# A minibinder against a lamin tail domain-containing protein

The site on this target, a lamin tail domain-containing protein from Actinokineospora enzanensis, is made mostly of loops, with nonpolar side chains lying among backbone groups that can form hydrogen bonds. The chemical problem is to cover the former without cutting the latter off from water and leaving them unpaired. No experimental data stand behind the structures or outcomes here; all are predictions.

Target sequence: MRYAHIVHVALVATLSLVTPGQNPVKLHSVLATGATGYLELRNTSTAEIDLSGWSVESCVGRTTTTVAKLPAGTSLGPDERLAIAGIYAMPEDPAQISVPAVDGDGYRLLTSRGVLADRVSTVAGSPCREAEAALACATGLVLTRDARSTDTDDNRRDFGCELLPS

Starting binder, 81 residues: MRPLREILDSLSEEELREAFREAARRLEEEGADEDAAAVERALRAMEKSGSFDKFKSGHIRLFQGNLRIMKALYDVMRRRS

Here is the predicted structure of the unmutated complex.
């Protein structure tokens, strides 16, 4: 007589469809005007993300400096933005983390474990750059991703210059 | 040092109106006539709207990136709050 069926071990593999720019929290926009400047983070996923202990660093040439460490309890819901803003700044979204100034020619976002989540720079040799550097914006323009915060891991493709919102 | 947004949210309509006028006067005294005129235009737009609370953040945001205007507004508003 024939024998029993083979026990099939189900491989529990959650297929994560990883697109370019793998982390869902993006550096969406930057106005690098010092105390009037700001940058915006955006959660492009469908889940709330805990940003406790994440940090933003600025680049000036090859030198990096911490701009902010996000306090415990910082979170960001789906499609929400978080502004990290200089003392005189008025970003569109009222949810903000206050810092003395947002200066620099590049920025990088680090998780609480020190893992790079996103980068942008207008300087070719910058540690903040992804592939080709973005074009620097004229005075009064915001360096920004498109409406969907597209991230192809190439700053030149991903960032443009836009007028300040009214 | 308190962020501008917190100070702005603490002020009444009358305090905001007075702060914009004073900031414009200070900008004129500094020779920044175009900036002073911009502040005065924003004040008139807010008054015409009939609702300072609804429009105040939007009008101040027109000045983002302009350190001279934003600092003048901050200094005056801080003293009134």
């Amino acid at each position: 007589m024939r024998y029993a069926h083979i026990v099939h071990v189900a491989l529990v593999a959650t297929l994560s469809l990883v697109t370019p720019g793998q982390n869902p929290v993006k550096l969406h926009s930057v106005l690098a005007t010092g105390a009037t400047g700001y940058l915006e983070l955006r959660n492009t996923s469908t889940a709330e993300i805990d940003l406790s202990g994440w940090s933003v660093e600025s680049c000036v040439g090859r030198t990096t400096t911490t701009v902010a460490k996000l306090p415990a309890g910082t979170s960001l819901g789906p499609d929400e933005r978080l502004a990290i803003a200089g003392i005189y700044a008025m970003p569109e979204d009222p949810a903000q983390i206050s810092v003395p100034a947002v200066d620099g020619d590049g920025y990088r976002l680090l998780t609480s474990r020190g893992v790079l989540a996103d980068r942008v720079s207008t300087v070719a040799g910058s540690p903040c750059r992804e592939a080709e550097a973005a074009l620097a914006c004229a005075t009064g323009l915001v360096l920004t991703r498109d409406a969907r915060s597209t991230d192809t891991d190439d700053n030149r493709r991903d960032f443009g210059c836009e007028l300040l919102p009214s | 040092m308190r962020p501008l947004r917190e100070i702005l949210d603490s002020l009444s309509e009358e305090e905001l109106r007075e702060a914009f006028r004073e900031a414009a006067r200070r900008l004129e005294e500094e020779g920044a006539d175009e900036d002073a005129a911009a502040v005065e235009r924003a004040l008139r737009a807010m008054e015409k709207s009939g609702s300072f609370d609804k429009f105040k953040s939007g009008h101040i945001r027109l000045f983002q990136g302009n350190l001279r205007i934003m600092k003048a507004l901050y200094d005056v508003m801080r003293r009134r709050s």

At the start, binder Leu4, Arg5 and Leu8 in helix 1 meet target Met90, as do Arg61 and Gln64 in a binder loop. Leu67, Met70, Lys71 and Tyr74 in binder helix 4 gather around target Tyr88. Every substitution is in the binder, and each mutant is built on the running best and compared with it.

## Helix 4 and helix 1

Relative to the starting design, Phe52Trp, Met70Ala and Lys71Ile are predicted to strengthen the association. In helix 4, Ala70 keeps methionine's contact with target Tyr88 but gives up target Thr36. Ile71 takes over lysine's packing on Tyr88, and an uncharged side chain may suit that ring better. Loop position 52 has no steady contact either way. Binder Ile60 gains target Met90 as Arg61 leaves it. The credit cannot be divided, and all three substitutions are carried forward.

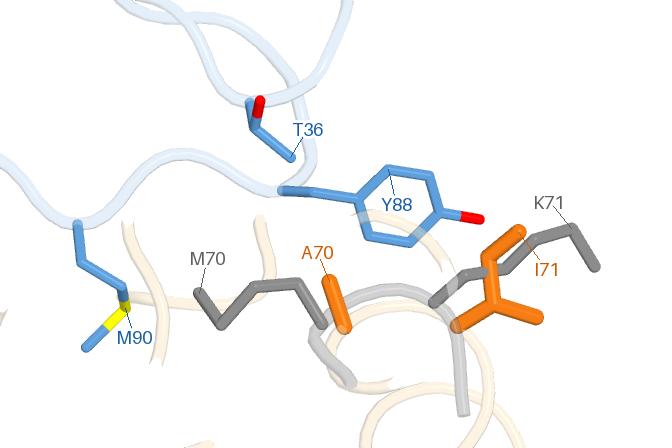
Met70Ala and Lys71Ile beside target Thr36, Tyr88 and Met90, with old side chains gray, new ones orange and target residues blue. The close-ups each come from a single predicted structure, whose polar contacts are dashed; only those that persist from model to model count as bonds in the text.

Predicted affinity after Arg5Leu, Leu67Phe and Ala70Pro: greatly reduced. No reliable pose emerges. Leucine cannot supply the side-chain hydrogen bond from Arg5 to the backbone of target Pro91, phenylalanine adds bulk where Leu67 meets target Thr36 and Tyr88, and proline may distort helix 4. The running best stands.

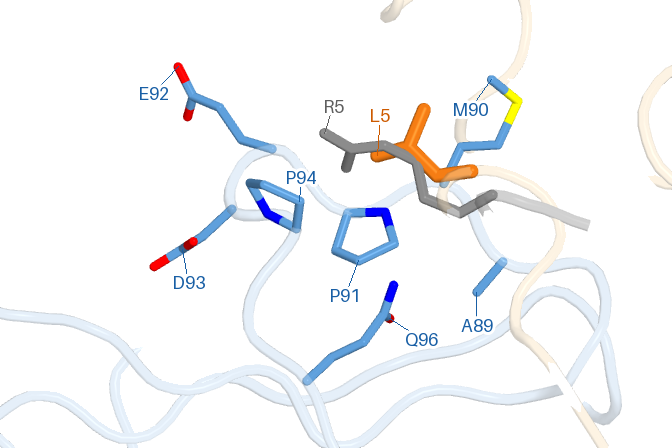
Arg5Leu beside the target loop from Ala89 to Pro94.

The mutant with Leu8Phe, Ala42Val and Lys54Pro is, by prediction, probably a far better binder. Phe8 packs on target Met90 as leucine does, and an aromatic face is often a good partner for methionine's sulfur. In the loop, Pro54 reaches Met90 where lysine has no steady contact, and binder Phe55 newly meets target Met90, Pro91 and Glu92. Position 42, in helix 3, stays out of the interface. Fuller burial of Met90 plausibly explains the gain, and the trio joins the running best.

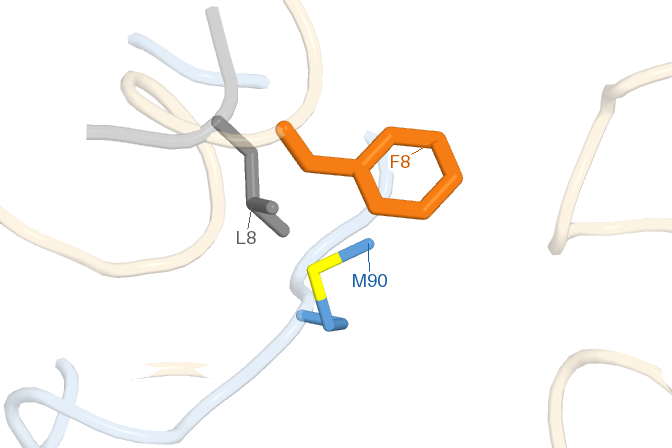
Leu8Phe beside target Met90.

With Arg5Ile, Gln64Thr and Leu67Phe present, the binder's hold is expected to loosen sharply. The complex cannot be placed with confidence. In the running best, Arg5 bonds to the backbone of target Pro91 and Glu92, while Gln64 rests on target Leu31 and bonds to the backbone of target Gly140. The shorter replacements probably cannot reproduce these links, though Phe67 may share the blame.

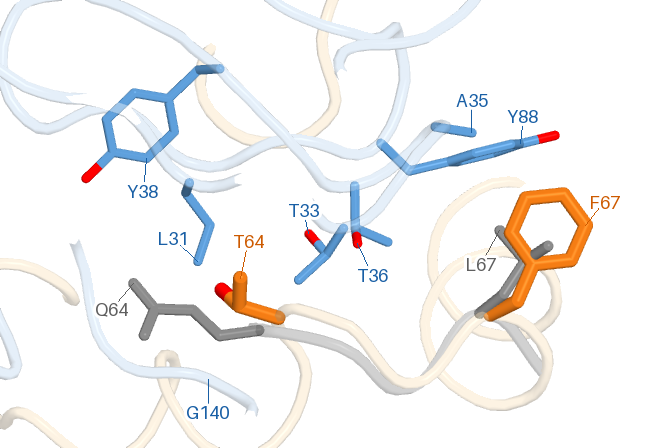
Gln64Thr and Leu67Phe laid onto the earlier pose, near target Leu31, Thr36, Tyr88 and Gly140.

Our calculations indicate that Leu4Met, Arg5Ile and Phe55Leu strongly disfavor complex formation. Met4 preserves leucine's contacts, including the backbone-to-backbone hydrogen bond with target Ile87. Ile5, however, only grazes target Gln96, losing arginine's hydrogen bonds and its packing on target Met90 and Pro94. Leu55 retains only target Glu92, and binder Ile60 leaves target Leu163 and Leu164. Losing arginine is a likely contributor, since it serves as both a packing surface and a hydrogen-bond donor.

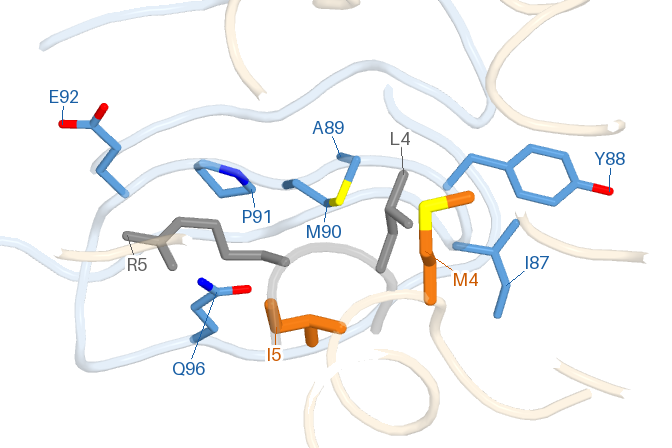
Leu4Met and Arg5Ile beside target Ile87, Tyr88, Met90, Pro91 and Gln96.

Note on Met1Ile, Ala70Arg and Tyr74Leu: predicted affinity falls steeply. There is no dependable pose to inspect. Binder Met1 and Tyr74 normally cover target Ile87, and Ala70 and Tyr74 touch target Tyr88. Adding a long, charged side chain while removing an aromatic ring may spoil this nonpolar patch.

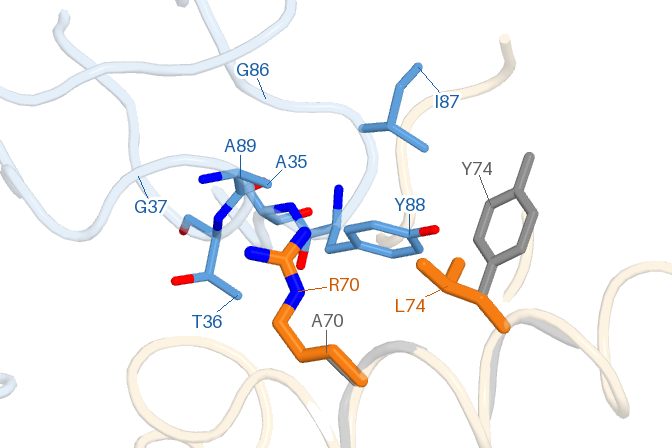
Ala70Arg and Tyr74Leu laid onto the earlier pose, near target Thr36, Ile87 and Tyr88.

## The binder loop and the flanks of target Met90

Relative to the running best, Phe55Val and Leu62Glu are predicted to strengthen the association. Val55 keeps phenylalanine's contacts with target Met90, Glu92 and Leu164, but drops target Pro91. Loop position 62 makes no steady contact before or after. Binder Leu67 picks up target Thr36, while several contacts disappear, including the bond from Arg5 to Glu92. The contacts do not readily explain the gain. Both substitutions are kept.

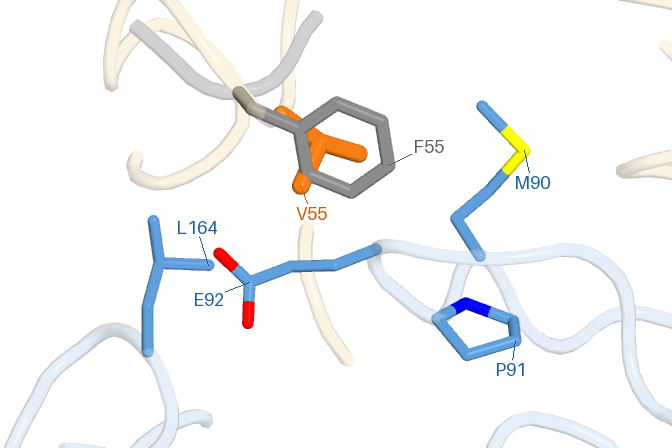
Phe55Val beside target Met90, Pro91, Glu92 and Leu164.

Predicted affinity after Leu4Met, Phe8Ala and Val55Pro: much lower. The binding arrangement becomes uncertain. All three original residues pack on target Met90, so alanine probably leaves a gap there, and proline may reshape the loop.

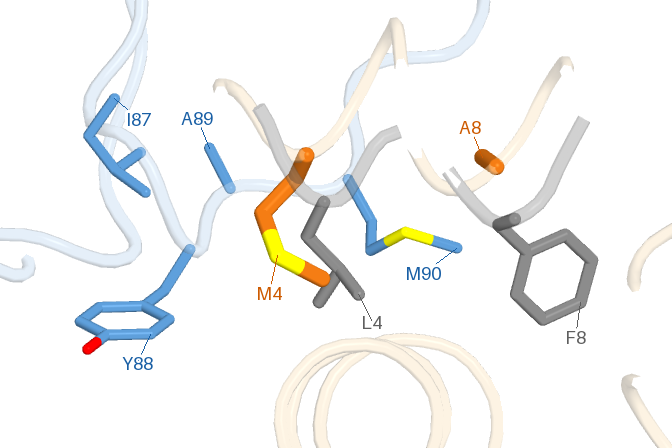
Leu4Met and Phe8Ala laid onto the earlier pose, near target Ile87, Tyr88 and Met90.

The mutant with Arg2Leu, Leu4Trp and Leu67Ile is modelled as probably a far worse binder. Trp4 still touches target Met90 but loses target Tyr88 and the backbone bond to target Ile87. Binder Arg5 and Phe8 also stop packing on Met90, suggesting that the large indole displaces helix 1. Near the N-terminus, Leu2 loses only a glancing contact with Ile87, and Ile67 keeps leucine's partners.

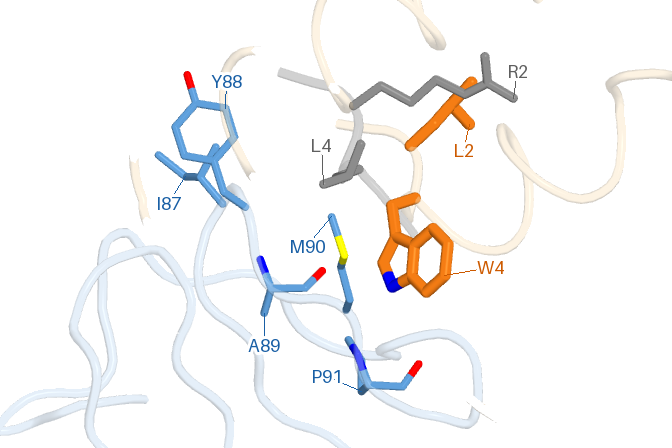
Arg2Leu and Leu4Trp beside the target loop from Ile87 to Pro91.

Provided Arg5Met, Ala70Gly and Tyr74Phe are present, the predicted hold loosens greatly. Met5 keeps target Met90 but loses target Pro91, Pro94 and the hydrogen bond, so a long chain alone seems insufficient. Gly70 scarcely reaches target Tyr88 and may destabilize helix 4. Phe74 packs on target Ile87 and Tyr88 as tyrosine does.

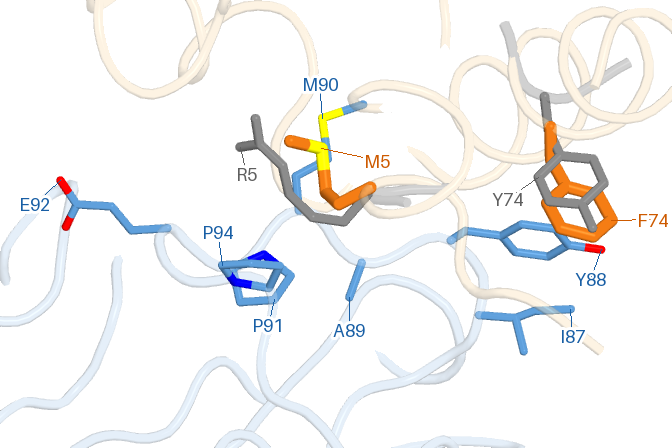
Arg5Met and Tyr74Phe beside target Ile87, Tyr88, Met90, Pro91 and Pro94.

The calculations indicate that Arg5Lys, Phe8Thr and Leu67Val heavily disfavor the complex. Lys5 keeps the positive charge but trades all of arginine's contacts for target Gln96, hinting that the guanidinium group's shape and bonding matter. Thr8 still touches target Met90, with less nonpolar surface to offer. The shorter Val67 retains target Thr36 but loses target Tyr88.

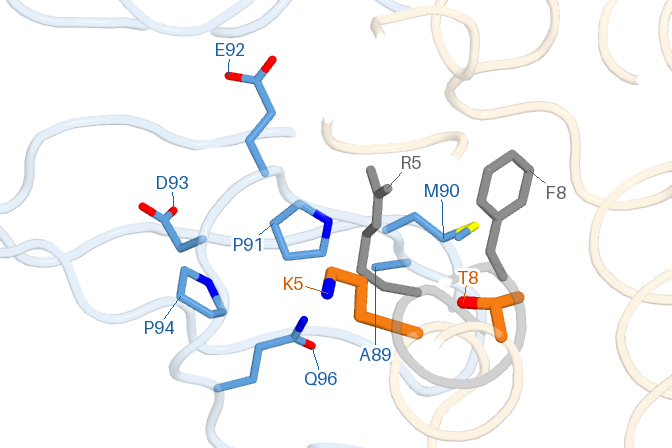
Arg5Lys and Phe8Thr beside target Met90, Pro91, Pro94 and Gln96.

## Around target Leu31, Gly140 and Leu163

Note on Phe8Trp, Gly65Asn and Ala70Phe: they are expected to weaken affinity greatly. Trp8 stays on target Met90. In the loop, Asn65 packs on target Thr33 and Gly140, where glycine only brushes Thr33 and Thr36. Phe70 adds target Thr36 and Met90 to its Tyr88 contact. Yet binder Arg5 stops packing on target Pro91, and Gln64 on target Leu31. The extra bulk may be pushing existing contacts apart.

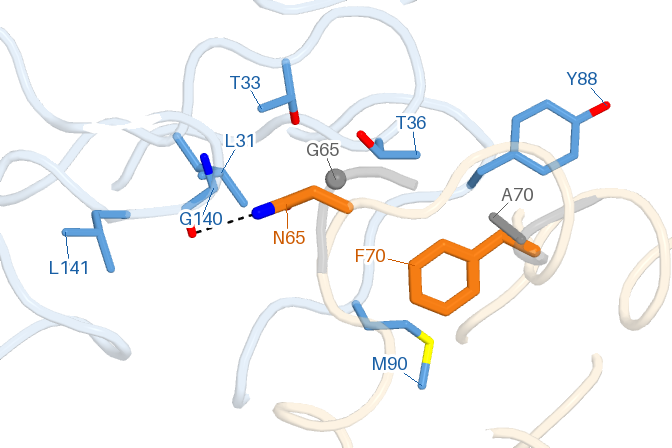
Gly65Asn and Ala70Phe near target Leu31, Thr33, Thr36, Tyr88, Met90 and Gly140.

Relative to the running best, Arg61Tyr, Gln64Arg and Asn66Phe are predicted to weaken the association severely. All lie in the loop. Gln64 packs on target Leu31 and bonds to the backbone of target Gly140 and Leu163, whereas Arg64 finds no steady partner. Tyr61 touches target Leu164 instead of Leu163, Phe66 loses a faint contact with target Thr36, and binder Ile60 leaves target Met90. The loop appears to lose its anchoring.

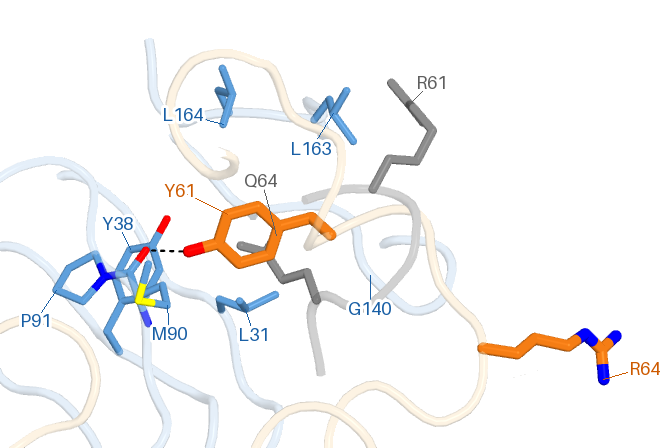
Arg61Tyr and Gln64Arg near target Leu31, Gly140, Leu163 and Leu164, with the old binder laid onto the new pose.

Predicted affinity after Leu4Phe, Val55Met and Ile71Met: reduced. Phe4 keeps leucine's packing and backbone bond, and Met71 remains on target Tyr88. Met55 exchanges target Met90 for Pro91, while binder Pro54 and Phe63 gain Met90. These modest changes leave the decline unexplained, and the mutant is set aside.

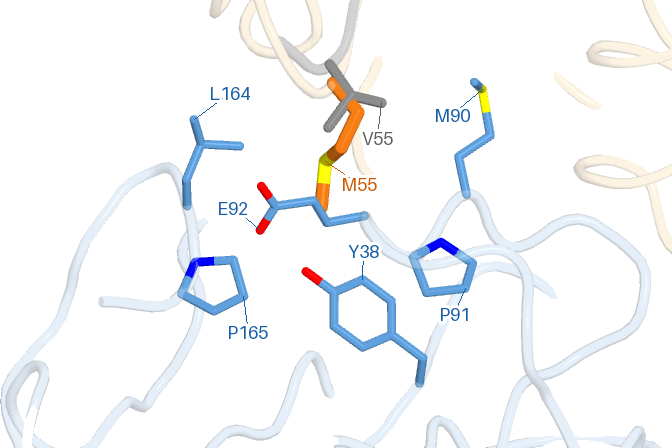
Val55Met beside target Met90, Pro91, Glu92 and Leu164.

The mutant with Gln64Tyr and Leu67Phe is predicted to be a far worse binder. Tyr64 keeps target Leu31, adds target Tyr38 and Met90, and bonds to the Met90 backbone, but gives up the bonds to target Gly140 and Leu163. Phe67 adds target Ala35, and binder Arg61 gains a bond to the backbone of target Thr139. The new contacts evidently do not compensate, perhaps because two rings crowd the space.

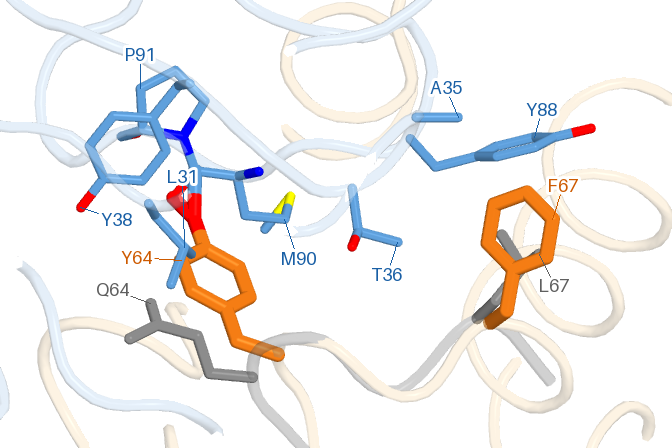
Gln64Tyr and Leu67Phe near target Leu31, Ala35, Thr36, Tyr38, Tyr88 and Met90.

With Leu4Thr, Ile60Ala and Gln64Glu present, the hold is expected to loosen sharply. Thr4 keeps leucine's contacts and adds a bond to the backbone of target Ile87, which binder Tyr74 no longer touches. Ala60 loses target Met90 and Leu163. Glu64 stays on target Leu31 but loses both hydrogen bonds. Glutamate has glutamine's shape without its donor group, so it may leave backbone carbonyls unpaired.

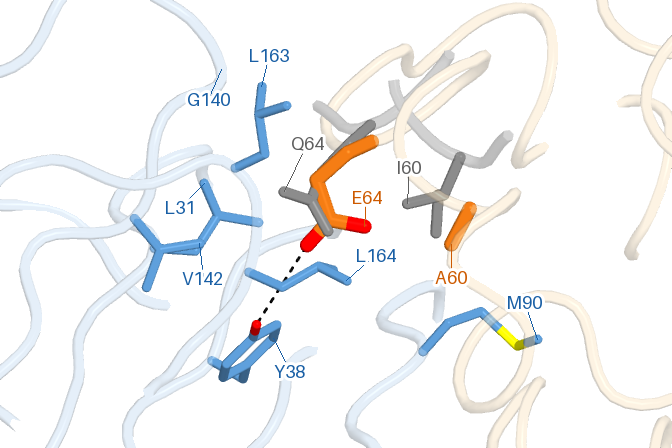
Ile60Ala and Gln64Glu near target Leu31, Met90, Gly140 and Leu163.

## What this target wants

The best design overall carries Leu8Phe, Ala42Val, Phe52Trp, Lys54Pro, Phe55Val, Leu62Glu, Met70Ala and Lys71Ile. It is predicted to bind far better than the start, with a confidently modelled interface.

Final binder: MRPLREIFDSLSEEELREAFREAARRLEEEGADEDAAAVERVLRAMEKSGSWDPVKSGHIREFQGNLRIAIALYDVMRRRS

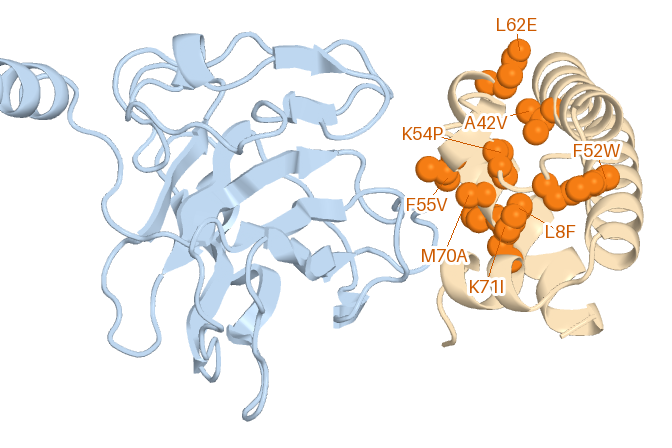
The whole final complex, with the target pale blue, the binder pale orange and side chains that differ from the start as orange spheres.

Because substitutions always come in groups, preferences at single positions are inferences. The predictions favor surrounding target Met90 with nonpolar binder side chains: Leu4, Phe8, Val55 and Ile60. At target Ile87 and Tyr88, they favor the backbone bond from Leu4 and a helix 4 face of medium-sized Leu67 and Ile71, small Ala70 and aromatic Tyr74.

They also favor two polar side chains that combine packing with hydrogen bonds to the target's backbone: binder Arg5 at target Pro91, and binder Gln64 at target Gly140 and Leu163. Every mutant replacing either is predicted to be far worse, even with lysine or glutamate.

The predictions argue against tryptophan at binder positions 4 and 8, small side chains at 8 and 60, phenylalanine at 67, and proline, glycine, arginine or phenylalanine at 70. Above all, they disfavor added bulk that gains new contacts at the expense of existing packing and hydrogen bonds.